Biochemist: A lysine stands out on this helical site, able to offer packing, hydrogen bonds and a salt bridge at once. It belongs to our target, the nucleotide modification associated domain-containing protein of Phascolarctobacterium faecium.

The target sequence is: MTEQEFIQAVKNKLNYIQGMFEIKNDQYSTDKDPLANFTTGARLMYGDNGFSVQYEALKAYAAKHVAHVYNNRLTGAKVQESIDDIICYFVIASVLADQELKERV

The starting minibinder, 90 residues long, is: NKEEAQELLDEIMELAEQVQASEDEGEARELVEEIEGLAYQFFDALGIDEQEADNILMLVKQFPTLKIQVRALVIILLTYVDPKADPMSN

Predicted complex (target, then binder):
């Protein structure tokens, strides 16, 4: 694979990941809060809903996908799907980190 | 066998409430051991490989306390039986 081919493949994957967020945003939140599931998880686990606590809940949600990736070969059933879900989770984790830093005024 | 998995999850959730109410670490550890046994049965009922179940439980143990580990486990198990419980896998 050439450098140019790799860069294009990365761009294509990022576009695909963006599409996953657009689909999920339409499907999952009745309150139109994109973080509602992580807020709910934070309350269930810790009784709190701050961004750092939402990150802890995110790690619980991601755990089954991480385990699936660790237990299977790259071409195994649903492994690529779990990889892409992990990427989506950690994009959200990066957003949570940004939000936490912004609240430190 | 989703119905069997759901019944096991209901039992796990009852034990999880006892862990949350416990003030004795020895009692809590015994309850957690029982929960882990039921979790293996839960994964088996869904056809989840035992090594994959081991890996899930290993990740759960990275959470700071037994009470939080049990809450994390319940959240994870819910995502297998309720499509809306997993933010990314619906």
């Amino acid at each position: 694979m050439t450098e140019q081919e790799f860069i294009q493949a990365v761009k294509n994957k990022l576009n695909y990941i963006q599409g996953m967020f657009e689909i999920k945003n339409d499907q999952y939140s009745t309150d139109k809060d994109p973080l509602a599931n992580f807020t709910t998880g934070a309350r269930l686990m810790y009784g709190d809903n701050g961004f750092s606590v939402q990150y802890e809940a995110l790690k619980a949600y991601a755990a089954k996908h991480v385990a699936h990736v660790y237990n299977n070969r790259l071409t195994g059933a649903k492994v690529q799907e779990s990889i892409d879900d992990i990427i989506c989770y950690f994009v959200i984790a990066s957003v949570l980190a940004d939000q936490e830093l912004k609240e430190r005024v | 066998n989703k119905e069997e998995a759901q019944e096991l999850l209901d039992e796990i959730m009852e034990l999880a409430e006892q862990v949350q109410a416990s003030e004795d670490e020895g009692e809590a550890r015994e309850l957690v051991e029982e929960i882990e046994g039921l979790a293996y049965q839960f994964f088996d009922a869904l056809g989840i490989d035992e090594q994959e179940a081991d890996n899930i439980l290993m990740l759960v143990k990275q959470f700071p306390t037994l009470k939080i580990q049990v809450r994390a486990l319940v959240i994870i198990l819910l995502t297998y039986v309720d499509p809306k419980a997993d933010p990314m896998s619906n």

Structural biologist: That lysine is the target's K64. Every structure and binding outcome here is a computed prediction, and nothing is measured.

Biochemist: The first step makes two binder loop substitutions, D49L and M88F. D49 grazes target N71, while M88 lies against target K24, D85, C88, Y89 and I92. Is the pair likely to make the binder stickier?

Structural biologist: No, predicted binding is about unchanged, so the start remains the current lead. L49 only brushes target N72. F88 keeps the methionine's neighbours and adds target F21, but loses a backbone hydrogen bond to K24, perhaps an even trade.

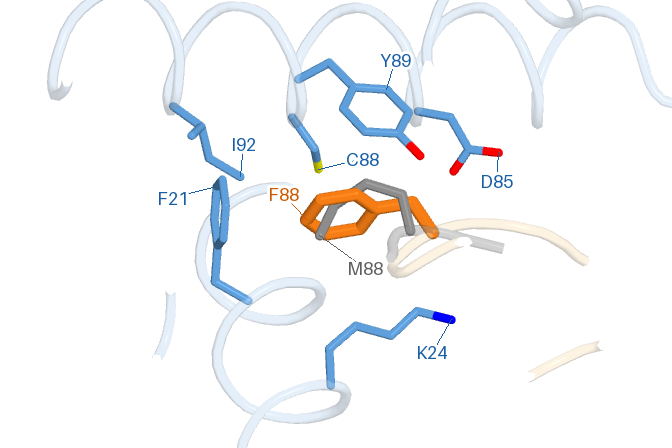
M88F is shown by target F21, K24, Y89 and I92, with the old side chain gray, the new one orange and target residues blue. In every panel, a dashed line is a polar contact in that particular model; a bond that most other predictions lack is treated as absent in the text.

Biochemist: The binder's loop residue F63 rests on target M45, K59 and A60. Could F63L weaken the interaction?

Structural biologist: Yes, it is predicted to. Leucine only skims target M45, Y46 and E56, and binder M88 loses its backbone hydrogen bond to target K24. Though still hydrophobic, leucine probably lacks the ring's reach and breadth.

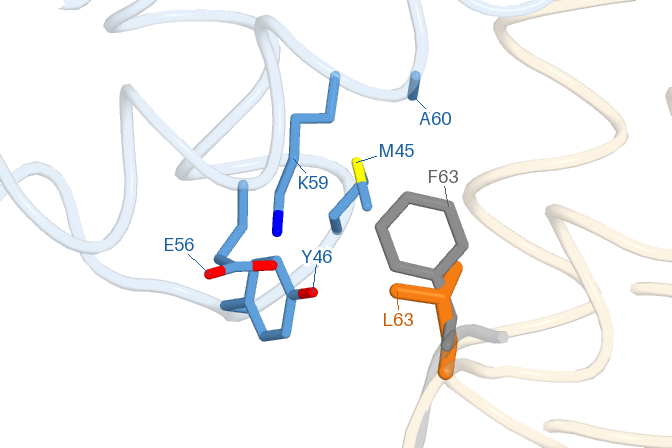
F63L is shown with target M45, Y46, E56, K59 and A60.

Biochemist: T79, in the binder's fourth helix, touches target Y61 and hydrogen-bonds to K64. Tighter or looser binding after T79S, combined with M88F beside target Y89?

Structural biologist: Neither, really, in the prediction. Serine retains the hydroxyl and the K64 bonds, which may be enough, although the Y61 contact goes and binder I76 leaves target A60. F88 again reaches target F21. Neither substitution is kept.

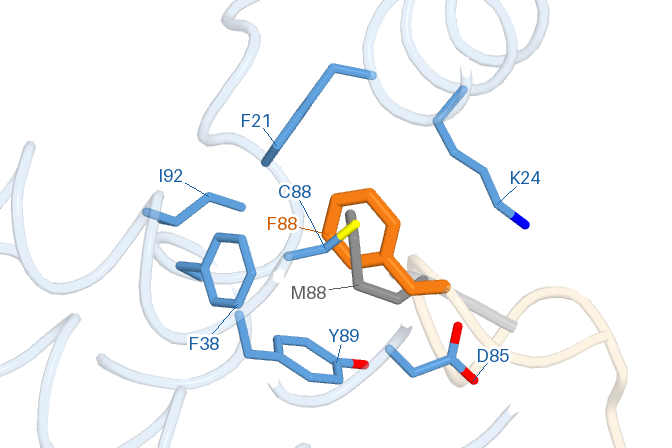
M88F is shown among target F21, K24, F38, Y89 and I92.

Biochemist: Binder Q51, in the third helix, grazes target N71. Binder R71, in the fourth, lies on target M45 and hydrogen-bonds to its backbone. Describe the consequence of Q51G with R71N.

Structural biologist: Improvement, as modelled, and both enter the current lead. The binder's new N71 contacts target L44 and M45 and bonds to both backbones, suggesting that a short amide fits well. Binder E52 and N55 gain hydrogen bonds to target N71 and A67 respectively, and binder I75 meets target G41. Either substitution could be responsible.

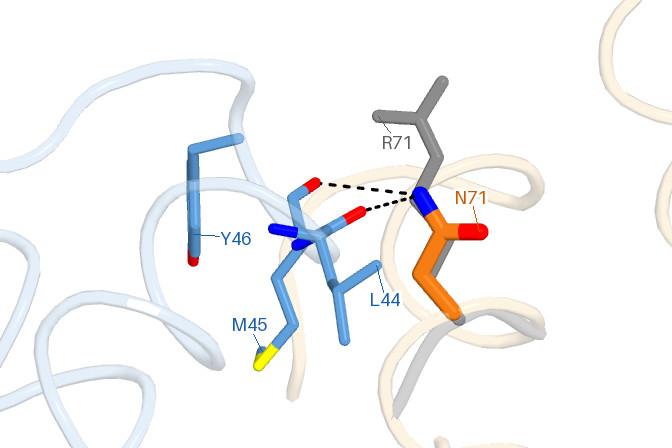
R71N is shown beside target L44, M45 and Y46.

Biochemist: That N55, in the third helix, sits against target A67 and bonds to its backbone. Is N55I likely to make the binder stickier?

Structural biologist: Yes, it is predicted to be stickier, and I55 is carried forward. Isoleucine gives up the hydrogen bond but spreads across target A67, Y70 and N71. Binder I56 also reaches target K64, and binder F63 target E56. Covering the alanine and tyrosine with a nonpolar side chain seems worth more than the bond.

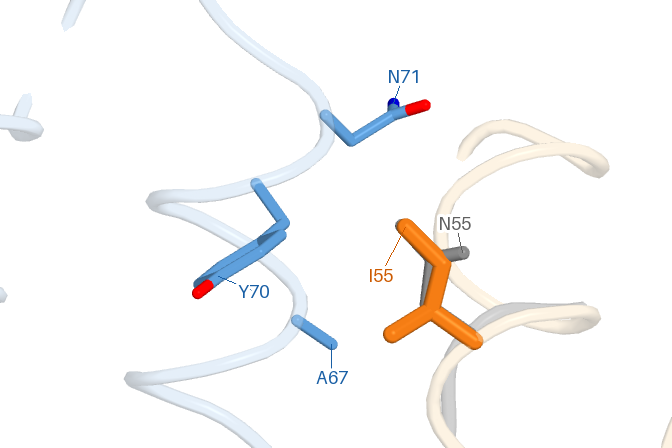
N55I is shown with target A67, Y70 and N71.

Biochemist: The binder's terminal N90 has only glancing contact with target K24 and Q27. Could N90E weaken the interaction?

Structural biologist: Unlikely; binding is expected to stay similar, and the current lead stands. Glutamate might pair with a lysine, but this one scarcely meets K24, perhaps because a chain end is too mobile.

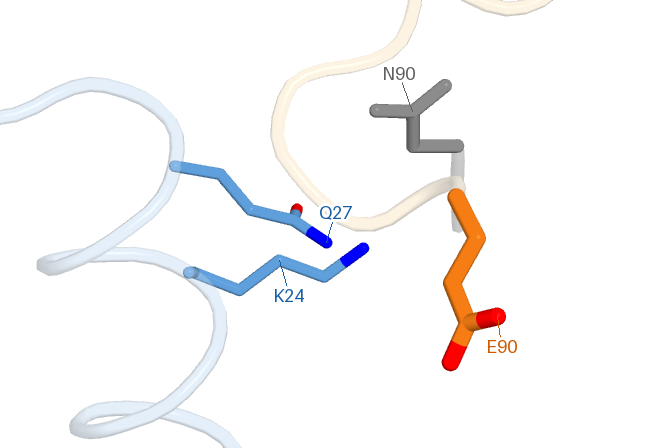
N90E is shown near target K24 and Q27.

Biochemist: Binder F63 now covers target M45, E56, K59 and A60, and Y80, in the binder's fourth helix, leans on target K64. Tighter or looser after F63I with Y80F?

Structural biologist: Much looser, by the prediction. I63 keeps just a trace of contact with M45, and binder I76 comes off target A63. F80 still leans on K64, so the missing ring at 63 is the likelier cause, though the pair doesn't isolate it.

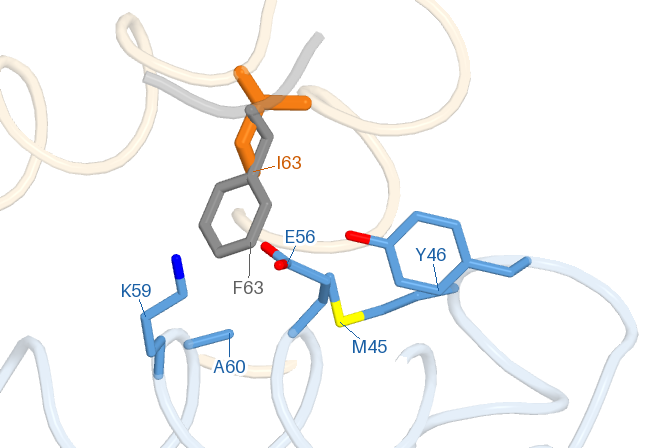
F63I is shown against target M45, E56, K59 and A60.

Biochemist: I55P replaces the binder isoleucine that spans target A67, Y70 and N71. What is the consequence?

Structural biologist: Decline, and the predicted drop is large. Proline keeps A67 and N71 but loses Y70. Binder E52 stops packing against target A67 and H68, and binder D49 loses a hydrogen bond to target N71 while binder G51 gains one. Lacking a backbone NH, proline probably disturbs the third helix.

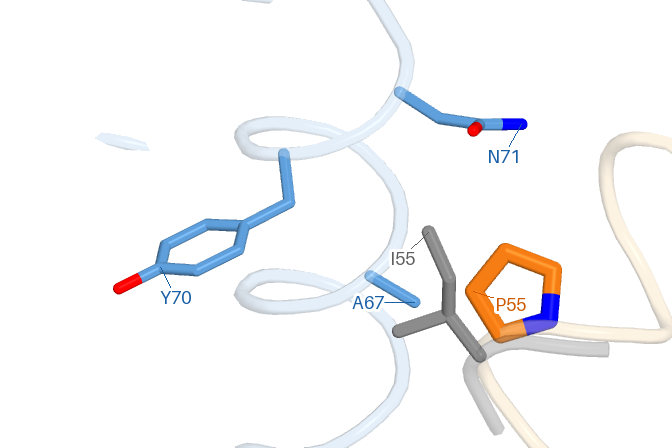
I55P is shown beside target A67, Y70 and N71.

Biochemist: Binder E52 touches target A67, H68 and N71, hydrogen-bonding to H68, and binder M88 nestles among target K24, C88, Y89 and I92. Are E52L and M88V likely to make it stickier?

Structural biologist: No, less sticky in the model. L52 has the same neighbours but cannot make the hydrogen bond. The shorter V88 meets target D85, C88 and Y89, missing K24 and I92. Lost polarity at 52, lost reach at 88, or both could explain it.

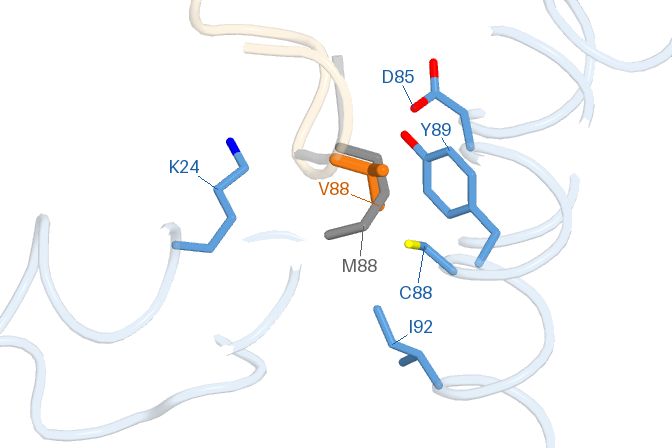
M88V is shown with target K24, D85, C88, Y89 and I92.

Biochemist: Binder Y80 rests on target K64, and the binder's loop residue P87 on target N37, F38, Y61 and Y89. Could Y80W with P87Y weaken the interaction?

Structural biologist: Unlikely; computed binding stays similar, so neither is kept. W80 still meets K64. Y87 contacts target F21, K24, F38, Y89 and I92, with a backbone hydrogen bond to Y89, but leaves N37 and Y61. The larger ring seems to exchange one patch for another.

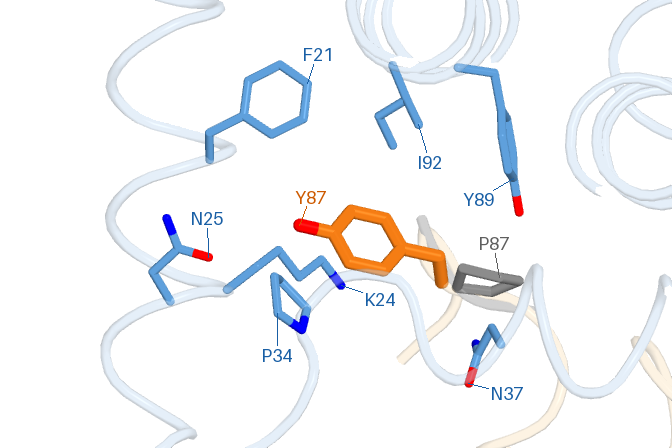
P87Y is shown among target F21, K24, N37, Y89 and I92.

Biochemist: Binder E52 bonds to target H68, beside binder I55 on target A67, Y70 and N71. Tighter or looser after E52K and I55E?

Structural biologist: Far looser, as predicted. K52 still bonds to H68, but both positions lose target N71, and E55 retains only A67. Hydrogen bonds from binder D49 to target N71 and from binder N71 to target M45 also disappear. A charge at 55 probably suits that patch poorly, though reversing the charge at 52 may contribute.

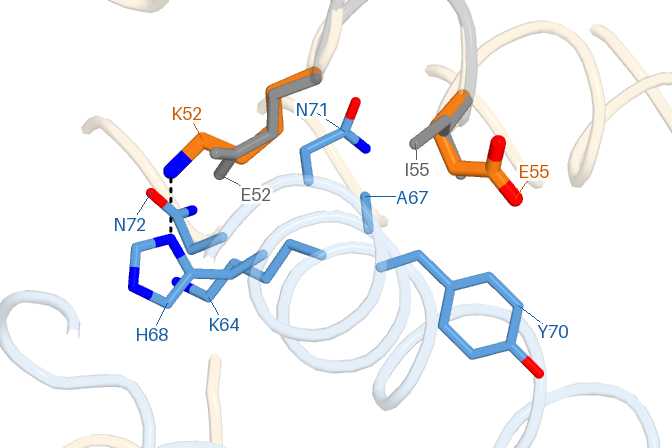
E52K and I55E are shown with target A67, H68, Y70 and N71.

Biochemist: In the binder's fourth helix, I75 fits against target G41, L44, M45 and Y61, and T79 bonds to target K64. A verdict on I75S with T79Q?

Structural biologist: Decline is the prediction. Small, polar S75 hardly reaches even Y61. Q79 touches Y61 and K64, but trades the K64 hydrogen bonds for one to Y61's backbone. Binder D86 also ends up near the like charge of target D85. Lost hydrophobic packing is plausibly part of the cost.

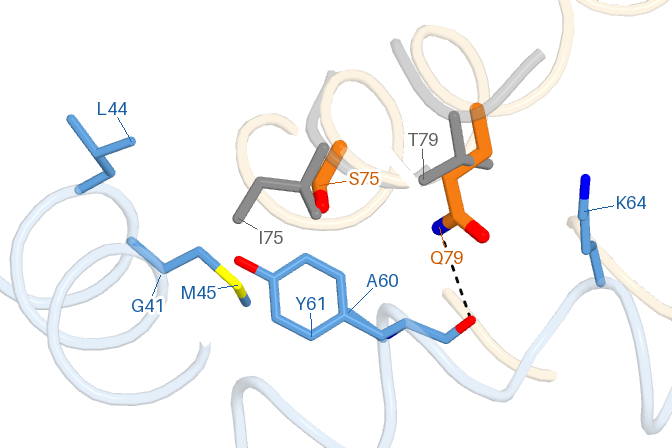
I75S and T79Q are shown by target G41, L44, M45, Y61 and K64.

Biochemist: In the current lead, F63 lies across target M45, E56, K59 and A60. Is F63L likely to make this version stickier?

Structural biologist: No, it is again modelled as less sticky. Leucine merely grazes target Y46 and E56, and binder L59 loses target A63 and V66. The ring may help seat its neighbours as well as itself.

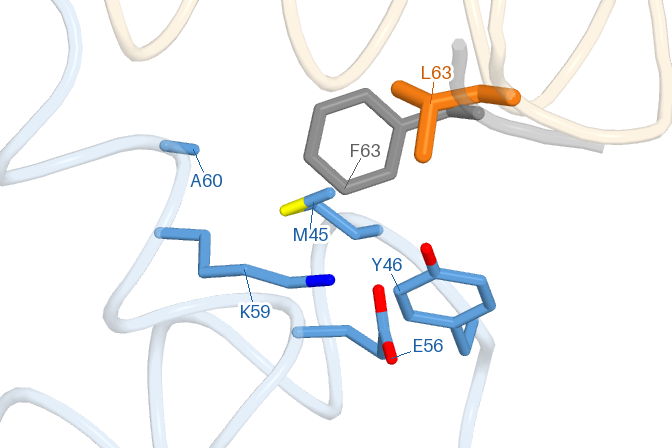
F63L is shown near target M45, Y46, E56, K59 and A60.

Biochemist: F63I replaces that same ring, and I68L alters a fourth-helix binder residue touching target Y46. Could they weaken the interaction together?

Structural biologist: Yes, the prediction is much weaker binding. L68 keeps Y46, but I63 finds no stable partner, and binder I56, A72 and I75 lose target K64, M45 and L44 respectively. I suspect position 63 most, without excluding 68.

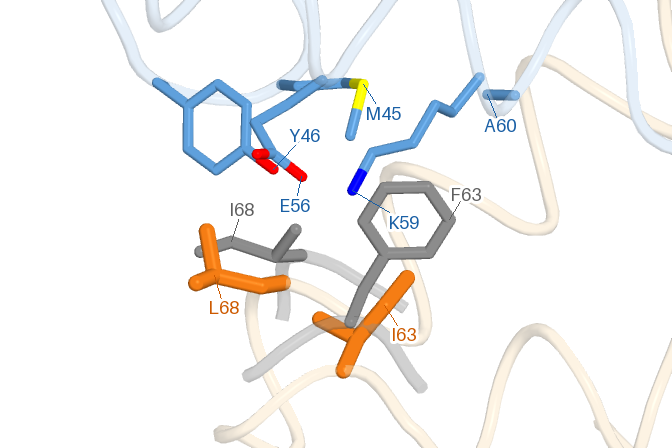
F63I and I68L are shown with target M45, Y46, K59 and A60.

Biochemist: The binder's loop residue D49 hydrogen-bonds to target N71, and its third-helix I56 touches target K64 and A67. Tighter or looser after D49P with I56V?

Structural biologist: Tighter, the model suggests, and both join the current lead. P49 only brushes target N71, and V56 target A67, so their own contacts don't explain it. Binder E52 gains a hydrogen bond to target N72 and binder P64 meets target Y46, while binder I75 sheds some packing and T79 one bond to target K64. The binder may settle differently.

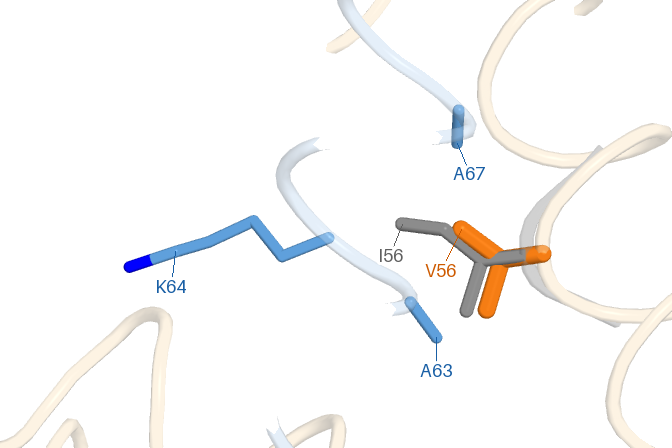
I56V is shown beside target A63, K64 and A67.

Biochemist: In the binder's loops, P64 now sits on target Y46 and A85 skims target Y61. Describe P64I with A85F.

Structural biologist: Unchanged, as computed, so neither is kept. I64 has no consistent contact, and F85 only skirts target L44 and Y61. The proline's contact with Y46 appears dispensable, and the added ring finds little to cover.

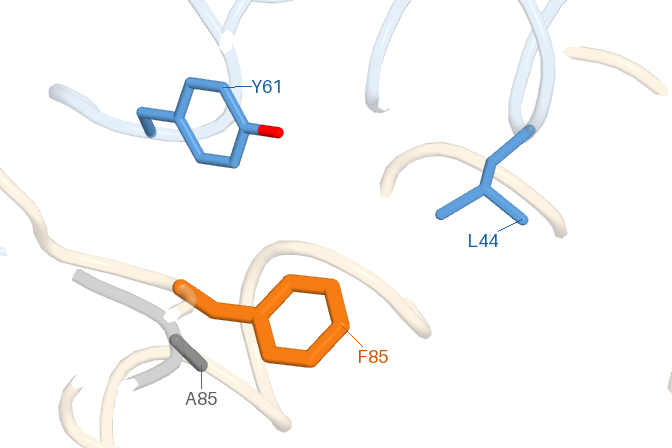
A85F is shown near target L44 and Y61.

Biochemist: The binder's loop residue D86 forms a salt bridge with target K64 and hydrogen bonds with H65 and Y89. Is D86F, together with F63I over target M45, E56, K59 and A60, likely to make it stickier?

Structural biologist: No, expect it to be less sticky. F86 abandons those polar bonds to lie on target L44 and Y61, and I63 scarcely reaches M45. Both losses could matter, but other variants with F63I also decline, so the effect of D86F is unclear.

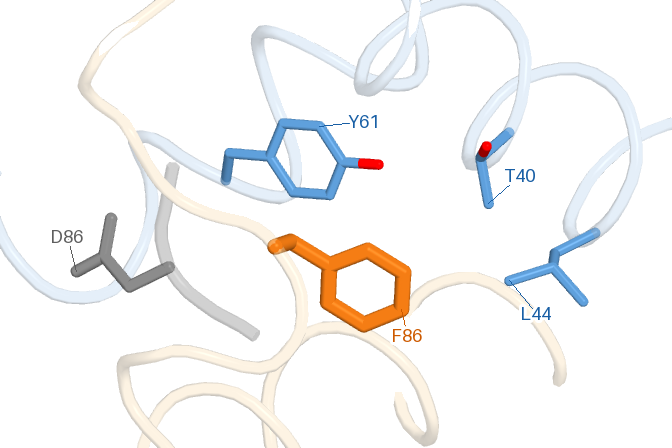
D86F is shown by target T40, L44 and Y61, with the old binder laid onto the new pose.

Biochemist: Binder I68 touches target Y46, and binder P87 touches target N37 and Y61. Could I68V with P87A weaken the interaction?

Structural biologist: Unlikely; predicted binding is similar, and the current lead stays. V68 reaches target M45 and Y46. A87 meets target Y28 and makes backbone hydrogen bonds to Y28 and Y89. These new contacts may compensate for the smaller side chains.

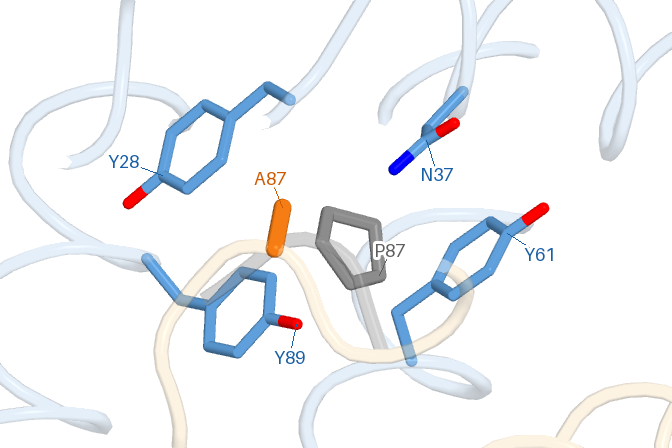
P87A is shown with target Y28, N37, Y61 and Y89.

Biochemist: Binder Y80 and D86 both engage target K64, through packing and charge respectively. Tighter or looser after Y80T with D86N?

Structural biologist: Looser, in the prediction. T80 hardly reaches K64, and neutral N86 keeps the bond to target Y89 but loses the salt bridge and the bond to H65. Binder T79 also stops packing against K64. A poorer hold on that lysine is the likely reason.

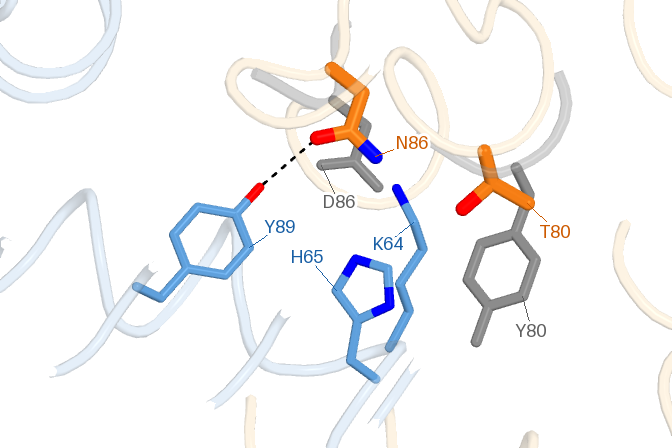
Y80T and D86N are shown around target K64, H65 and Y89.

Biochemist: Which design comes out best overall?

Structural biologist: The one carrying D49P, Q51G, N55I, I56V and R71N. It is predicted to bind far better than the start, with a confidently modelled interface.

Its sequence is: NKEEAQELLDEIMELAEQVQASEDEGEARELVEEIEGLAYQFFDALGIPEGEADIVLMLVKQFPTLKIQVNALVIILLTYVDPKADPMSN

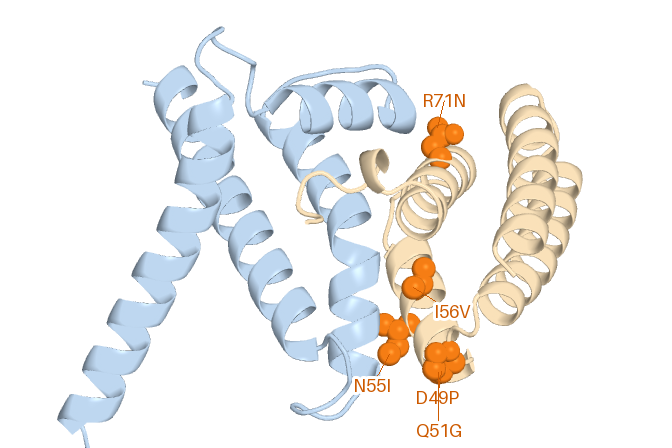
The final complex is shown with the target pale blue, the binder pale orange and side chains that differ from the start as orange spheres.

Biochemist: So what does this target want from a binder?

Structural biologist: The predictions favor phenylalanine at binder position 63, across target M45, E56, K59 and A60, and a nonpolar isoleucine at 55, against target A67, Y70 and N71. Single substitutions support both.

Paired substitutions give less certain support to the rest. The models favor surrounding target K64 with a small hydroxyl side chain at binder position 79, an aromatic ring at 80 and a carboxylate at 86. They also favor glutamate at 52 for target H68, a short amide at 71 for the backbone of target L44 and M45, hydrophobic bulk at 75, and methionine or phenylalanine at 88. Binder positions 64, 85, 87 and 90 look more forgiving.

The predictions argue against leucine or isoleucine at 63, proline and probably a negative charge at 55, and stripping away the packing and charge around target K64.